Designing an antibody Fv against a phage tail assembly protein

An asparagine near the C-terminus of the target, a phage tail assembly protein from Pseudomonadota, was the most distinctive residue of the site. It sat at the end of a helix, within reach of both the heavy chain (HC) and the light chain (LC) of an antibody Fv. All structures and outcomes described here came from computation, and no affinity was measured.

Target sequence: MSTVPLSKPITAHGEETAELNFREPTTEDVMQIGVPQLLIPSADGESVGVEVRTKVVGQYIARLAAIPMSSVKQLSIKDFNACTGVVMGFFNGGAE

Starting Fv: VH: EVQLVESGGGLVQPGGSLRLSCAASGYTLSDYSIHWVRQAPGKGLEWIGGIWFEEGFKIFSPKFKGRFTISADTSKNTAYLQMNSLRAEDTAVYYCARGVGFILLDYWGQGTLVTVSS VL: DIQMTQSPSSLSASVGDRVTITCRASSSIGSWLLHWYQQKPGKAPKLLIYSASFLYSGVPSRFSGSRSGTDFTLTISSLQPEDFATYYCQQFLGRITFGQGTKVEIK

Predicted starting complex, target first:
């Protein structure tokens, strides 16, 4: 369980919400939503970029924090970016 | 249990070549990336490069591109580091490590020492 | 190219001390791209913290990681004898780059 305090509260389930609590994703979540990133090697073979798939991240925020997508859309850009860090972090798990 | 074991280190003359092996057990090599990292005596860690099997590409630090290559034999569950045109400054312990996600290195071998000396 | 400047290069501390190590990125990077490793003499590095703040399996809770802007911090809340080691941060933006290392020594 990871917690993100919000700099700007949102409305979720009819309540003012000032923090989000994230459960870990399951295999079913990944099968339904997909992965939030794509690796892109450079032509010179000296670097690899990561494209963050922001729509996919939004779906994970809704799913893992158990809030509607309408509530995800209320997040400030700052708070969305903090949530992105948590979502992306789950996809760095060791044995997976 | 996931294990990585490096081998093939030793003494080599300047200008020489050496191939290191990284034998993986407890998982399928091609399911994860493999990275080579070296550490000169008394110095820090230096990334050499990596191979991503599923994505089908290799990336090298500019410092080593052209002299060092990474390959693998998936039937032997083994990755390789080919080092050419070796110099005294290449003297180091060489590690292989398994890469996951945004390239955290979750399992490391114990390392193999390469000494480049006349 | 992202440069990682790790500080201090070394420190001396006593068992029970709170220890803080900083890794500064030359530009903003996502927290999921920053990891911490512990290395004891004669041993391979071990993953300690990934994605800036996630404890790797089996890592004691006295270890924690955090971010403030371009500064990433590793904290040991109460230093234990087995924690005397060298610590490295690692980033992945384009390439893998390690910080220079911080050696934690007994005082």
């Amino acid at each position: 369980m990871s917690t993100v305090p919000l700099s700007k509260p949102i409305t979720a389930h009819g309540e003012e919400t000032a923090e989000l609590n994230f459960r870990e994703p399951t295999t079913e979540d990944v099968m339904q939503i997909g992965v939030p990133q794509l690796l892109i090697p450079s032509a010179d073979g000296e670097s690899v970029g990561v494209e963050v798939r922001t729509k996919v991240v939004g779906q994970y925020i809704a799913r893992l924090a158990a809030i509607p997508m309408s509530s995800v859309k209320q997040l400030s850009i700052k708070d969305f970016n903090a949530c992105t860090g948590v979502v992306m972090g789950f996809f760095n798990g060791g044995a997976e | 249990e996931v294990q990585l074991v490096e081998s093939g280190g030793g003494l080599v003359q300047p200008g020489g070549s050496l191939r290191l092996s990284c034998a993986a057990s407890g998982y399928t090599l091609s399911d994860y990336s493999i990275h080579w990292v070296r550490q000169a005596p008394g110095k820090g860690l230096e990334w050499i490069g990596g191979i991503w099997f599923e994505e089908g590409f290799k990336i090298f630090s500019p410092k080593f591109k052209g002299r060092f290559t990474i390959s693998a034999d998936t039937s032997k569950n083994t990755a390789y580091l080919q080092m050419n045109s070796l110099r005294a400054e290449d003297t180091a312990v060489y590690y292989c490590a398994r890469g996951v996600g945004f390239i955290l290195l979750d399992y490391w071998g114990q390392g193999t020492l390469v000494t480049v000396s006349s | 190219d992202i440069q990682m400047t790790q500080s201090p290069s070394s420190l001396s501390a006593s068992v029970g001390d709170r220890v803080t190590i900083t890794c500064r990125a030359s530009s903003s990077i996502g927290s999921w791209l920053l990891h911490w490793y512990q290395q004891k003499p004669g041993k391979a590095p071990k993953l300690l913290i990934y994605s800036a703040s996630f404890l790797y399996s089996g890592v004691p809770s006295r270890f924690s990681g955090s971010r403030s802007g371009t500064d990433f911090t590793l904290t040991i809340s109460s230093l234990q004898p087995e924690d005397f080691a060298t610590y490295y941060c690692q980033q992945f933006l384009g390439r893998i780059t390690f910080g220079q290392g911080t050696k934690v020594e007994i005082k």

Residues are numbered sequentially along each chain, not by an antibody scheme, and those of the Fv are marked HC or LC. The asparagine, target N92, initially formed hydrogen bonds with LC S51 and the backbones of HC F102 and LC W32, while HC L104 and LC Y50 rested against it. Nearby, target L39, P41, V48 and V50 offered a nonpolar surface, and a loop presented the acidic target E46 to HC K65 and LC R95. Each round mutated the template, meaning the best design so far, and was compared with it.

1. LC G94Q, in CDR-L3, left predicted affinity about the same. The glycine had formed a backbone-to-backbone hydrogen bond with target V48, a bond that needs no particular side chain. Glutamine preserved it and added contact with target S47, to no evident benefit. The starting design remained the template.

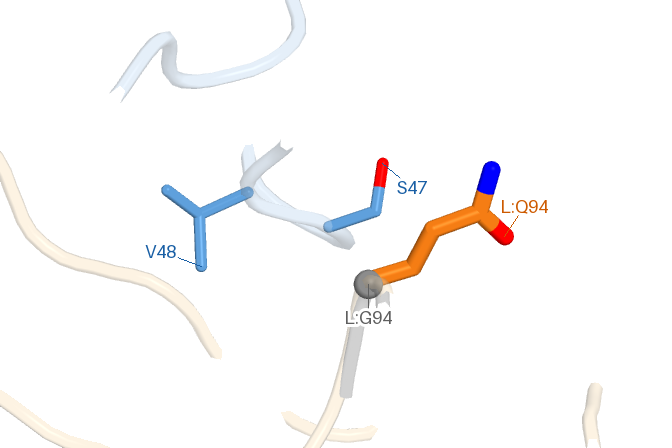
LC G94Q beside target S47 and V48, with the old side chain in gray, the new one in orange and target residues in blue. In every panel, a dashed line is a polar contact in that particular model; the discussion ignores those that don't recur across predictions.

2. With LC S31N, in CDR-L1, predicted affinity was essentially unchanged. Serine had only grazed target G85, and asparagine found no lasting partner. LC F54 also lost its contact with target G89, so this edge of the interface appeared to tolerate small changes. The mutation was not kept.

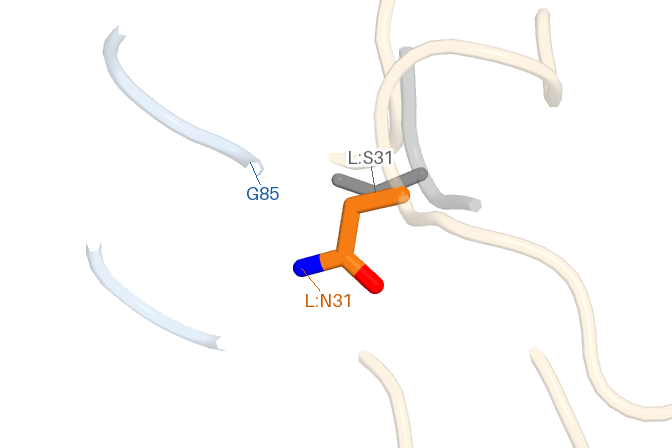
LC S31N near target G85.

3. Together, HC F102Y, LC Y50D and LC F92S gave a lower predicted affinity. In the template, HC F102 of CDR-H3 lay against target Q37, V50, M88 and N92, the framework residue LC Y50 against N92, and LC F92 of CDR-L3 against V48 and V50. The variant could not be placed reliably, so its contacts were unknown. Exchanging two aromatic rings for small polar groups may have removed useful packing, but no single mutation could be blamed. The template stood.

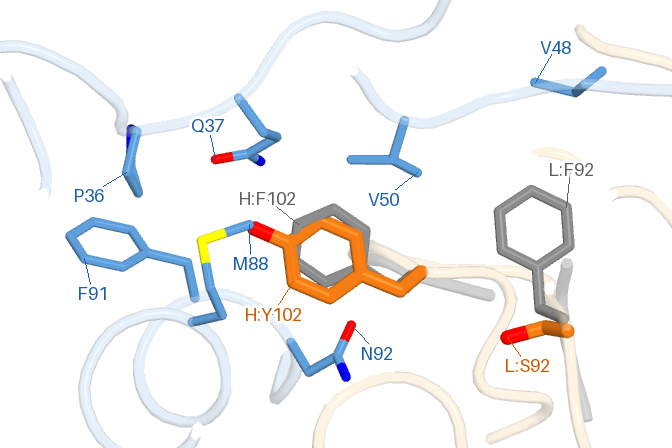
HC F102Y and LC F92S among target Q37, V48, V50, M88 and N92.

4. The combination of HC I59Y, HC F102T and LC W32G made predicted affinity far lower. HC I59, in CDR-H2, had fitted against target P41 and the stretch from G45 to V48, while LC W32, in CDR-L1, had covered target V52, T84, G85 and M88. No dependable model of the new complex emerged. Tyrosine might have crowded the target loop, and the other mutations removed rings from beside the helix, but these effects could not be separated. All three were discarded.

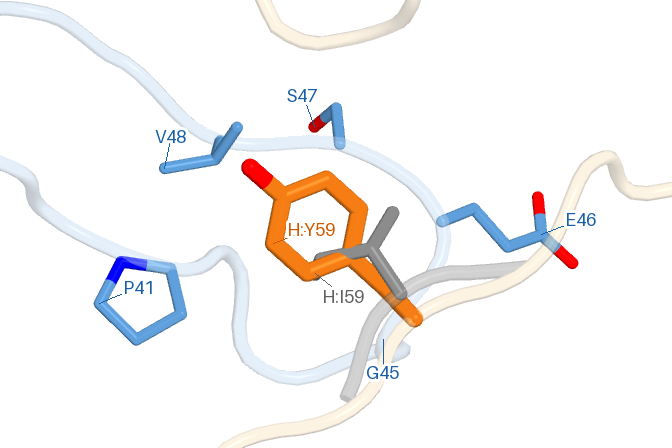
HC I59Y, overlaid on the template's pose, with target P41, G45, E46, S47 and V48.

5. HC L104N, in CDR-H3, led to a higher predicted affinity. Leucine had simply leaned on target N92, whereas asparagine formed a hydrogen bond to its backbone. Elsewhere, HC R98 gained a hydrogen bond to the backbone of target A95, and HC V100 came against target N92. Backbone groups at the end of a helix often lack partners, which probably explained why a small polar side chain suited this spot. The variant became the template.

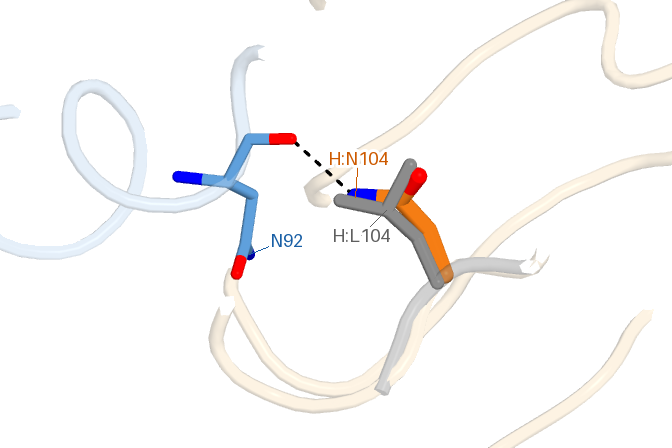
HC L104N beside target N92.

6. After HC V100R, also in CDR-H3, predicted affinity stayed about level. Valine had touched target N92 and G94. Arginine lay along target N92 and G93, hydrogen-bonded to the N92 backbone and formed a salt bridge with target E96. The cost of desolvating and ordering a long charged side chain may have offset these interactions. The template kept its valine.

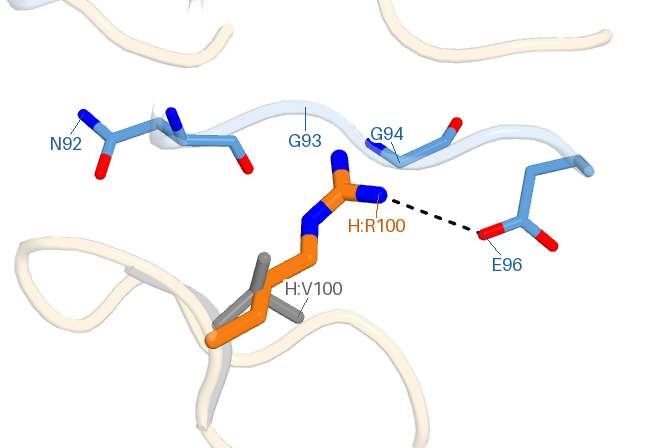
HC V100R with target N92, G93, G94 and E96.

7. HC R98H, at the base of CDR-H3, made no appreciable difference to predicted affinity. Arginine's hydrogen bond to the backbone of target A95 gave way to a glancing contact, and HC Y32 lost its own bond to that backbone. Bonds to the target's tail therefore seemed to be worth little. The mutation was set aside.

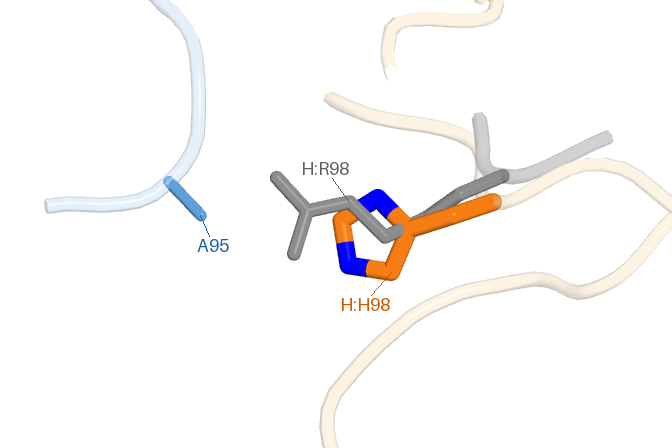
HC R98H near target A95.

8. When LC R95M was introduced into CDR-L3, predicted affinity was far lower. Arginine had lain against target E46 and S47, forming both a salt bridge with E46 and a hydrogen bond to its backbone. The methionine variant had no trustworthy pose. Methionine is also long but can supply neither the charge nor the hydrogen-bond donors, so this single mutation suggested that arginine's polar tip helped anchor the target loop. LC R95 was retained.

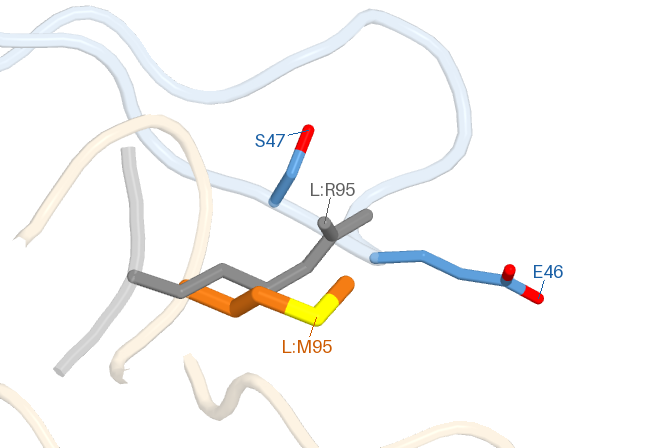
LC R95M beside target E46 and S47.

9. HC I59L, LC S51F and LC R95Y jointly produced a far lower predicted affinity. The original residues had supplied, respectively, packing around the target loop, a hydrogen bond from CDR-L2 to target N92, and the salt bridge with target E46. The new contacts could not be modelled with confidence. Given round 8, losing the arginine might have been enough, although phenylalanine could also have been too bulky where LC S51 met target G89. The template was unchanged.

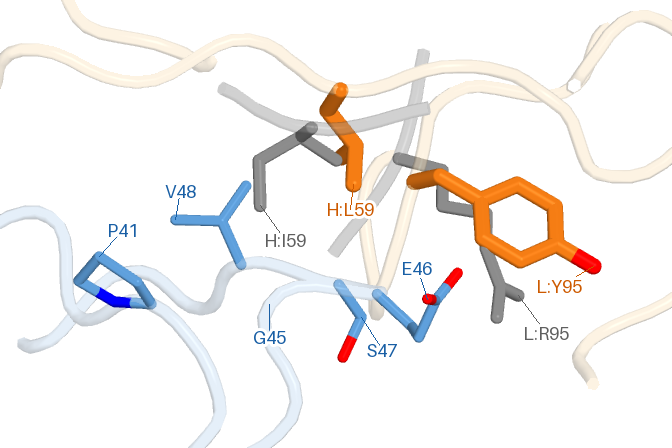
HC I59L and LC R95Y with target P41, G45, E46, S47 and V48.

10. With HC V100R, HC F102T and LC I96P combined, predicted affinity was higher. HC T102 gave up the ring's contacts with target Q37 and M88, but still touched V50, kept its backbone hydrogen bond to N92 and added another through its hydroxyl. HC R100 only brushed target N92 to G94, and neither residue at LC position 96, in CDR-L3, held a steady contact. The bonds from HC Y32 and HC R98 to target A95 disappeared, as did the packing of LC R95 on target E46. The new bond to target N92 was a plausible source of the gain, though it was not tested alone. All three mutations entered the template, showing that HC F102T, part of the losing set in round 4, could be accommodated in other company.

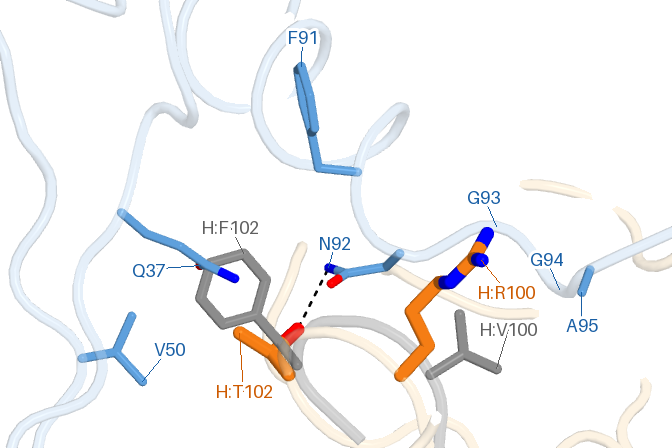
HC F102T and HC V100R among target Q37, V50, N92, G93 and G94.

11. HC N104T moved predicted affinity higher again. Threonine preserved asparagine's hydrogen bond to the backbone of target N92 and also packed against that residue. HC R100 settled against target N92 too, and HC R98 formed a salt bridge with target E96, although the like-charged HC D106 now lay close to that glutamate. Having both a hydroxyl and a methyl group, threonine apparently combined what asparagine and leucine had offered separately. It was carried forward.

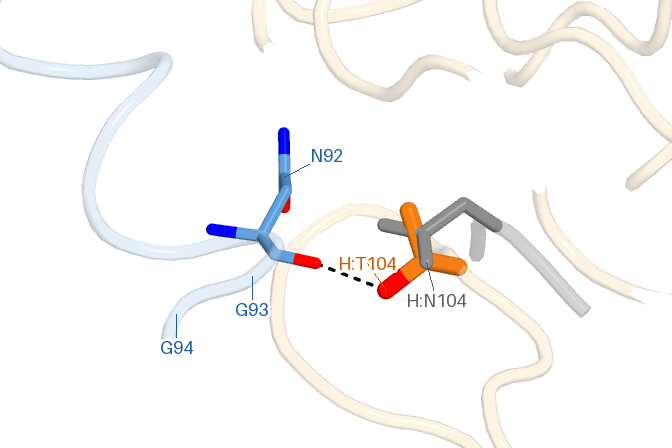
HC N104T beside target N92, G93 and G94.

12. LC G94Q, tried on this newer template, scarcely altered predicted affinity. The backbone bond with target V48 persisted, and the neighbouring LC R95 gained a hydrogen bond to target S47. As in round 1, the position seemed to act mainly through its backbone, and the mutation was not adopted.

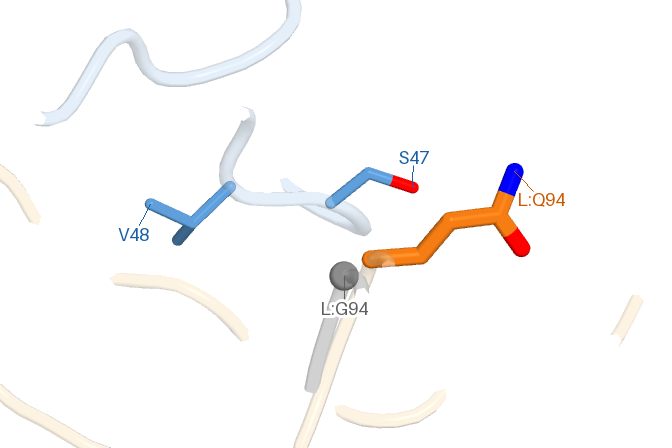
LC G94Q with target S47 and V48.

13. For HC R98Y, LC H35S and LC S51Y together, predicted affinity was far lower. HC R98 had paired with target E96, and LC H35, in CDR-L1, had touched target N92. LC S51 had sat against target G89, hydrogen-bonding to its backbone and to target N92. The variant's pose was too uncertain to interpret. As in round 9, an aromatic ring at LC position 51 may not have fitted so near the helix, but neither round isolated that change. None of the three was kept.

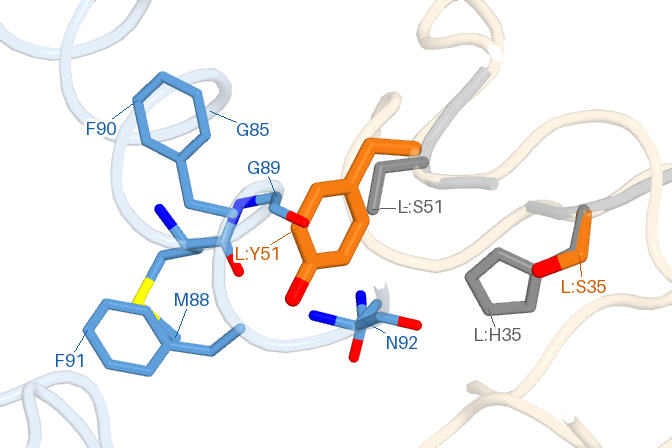
LC S51Y and LC H35S, overlaid on the template's pose, with target G85 and M88 through N92.

14. HC Y32N, in CDR-H1, left predicted affinity about where it was. Tyrosine had made only marginal contact with target E96, and asparagine made no stable contact at all. HC R100 also ceased to pack against target N92, at no apparent cost. The template stayed as it was.

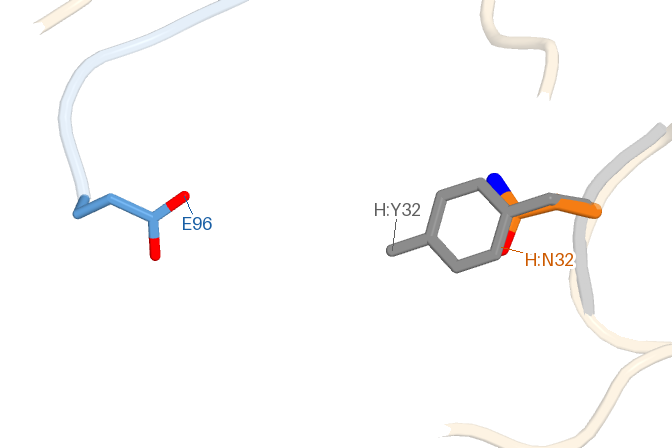
HC Y32N near target E96.

15. The framework mutation LC Y50F gave much the same predicted affinity. Phenylalanine still lay against target N92 and G93 but lacked the hydroxyl that had bonded to the backbone of target G94. That bond thus appeared dispensable while the ring remained. Tyrosine stayed in the template.

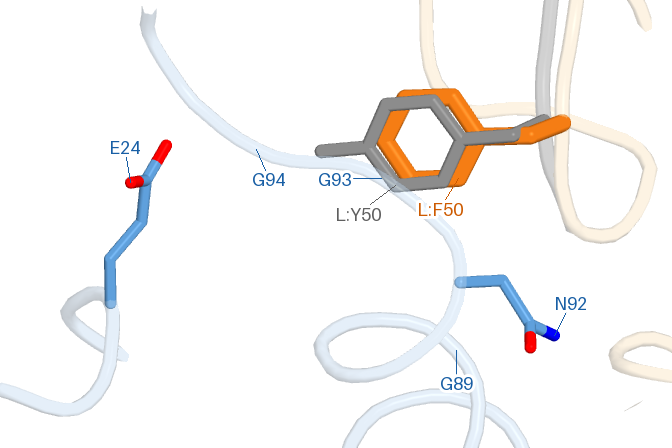
LC Y50F with target E24, G89, N92, G93 and G94.

16. Introducing HC I103L, LC Y56R and LC G94Q resulted in a higher predicted affinity. In CDR-H3, HC L103 just reached target N92, where isoleucine had made no steady contact. LC position 56, in CDR-L2, had no lasting contact before or after, and LC Q94 kept the backbone bond with target V48. HC T102 gained contact with target Q37, and LC R95 bonded to target S47. That last bond had also appeared without benefit in round 12, so the contacts did not clearly explain the gain. All three mutations were retained.

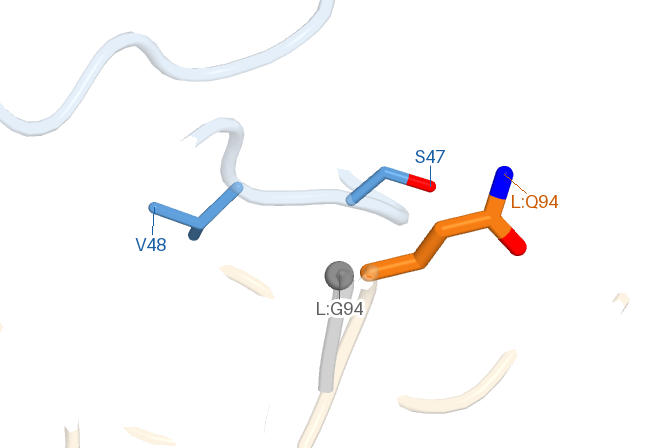
LC G94Q next to target S47 and V48.

The design from round 16 was the best overall, with a confidently modelled interface and a predicted affinity far higher than that of the starting Fv. It carried HC V100R, F102T, I103L and L104T, together with LC Y56R, G94Q and I96P.

Final Fv: VH: EVQLVESGGGLVQPGGSLRLSCAASGYTLSDYSIHWVRQAPGKGLEWIGGIWFEEGFKIFSPKFKGRFTISADTSKNTAYLQMNSLRAEDTAVYYCARGRGTLTLDYWGQGTLVTVSS VL: DIQMTQSPSSLSASVGDRVTITCRASSSIGSWLLHWYQQKPGKAPKLLIYSASFLRSGVPSRFSGSRSGTDFTLTISSLQPEDFATYYCQQFLQRPTFGQGTKVEIK

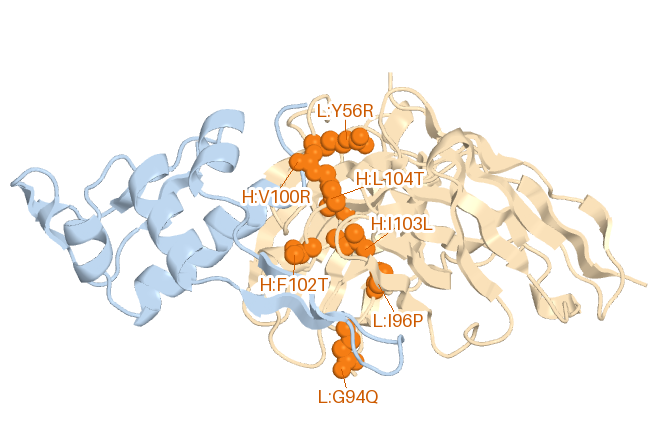
The whole final complex, with the target in pale blue, the Fv in pale orange and side chains that differ from the start as orange spheres.

Taken together, the predictions favored a binder that surrounded target N92 with small hydrogen-bonding side chains: threonine at HC 104, threonine at HC 102 and serine at LC 51. Only the first of these preferences was established by single mutations. The aromatic residues LC W32, LC Y50 and LC F54 flanked the same helix, with phenylalanine serving about equally well at LC 50.

At the target's E46 loop, the predictions strongly favored keeping arginine at LC 95, alongside the salt bridge from HC K65 and the backbone bonds from HC F60 to target G45 and from LC 94 to target V48. HC W52, HC F57, HC I59 and LC F92 covered the adjoining nonpolar surface, although none was tested alone. Extra bonds to the target's last few residues offered little. The changes to avoid were removing LC R95 and, on the weaker evidence of combined mutations, placing a bulky ring at LC 51 or stripping the rings from LC 32, LC 50 and LC 92.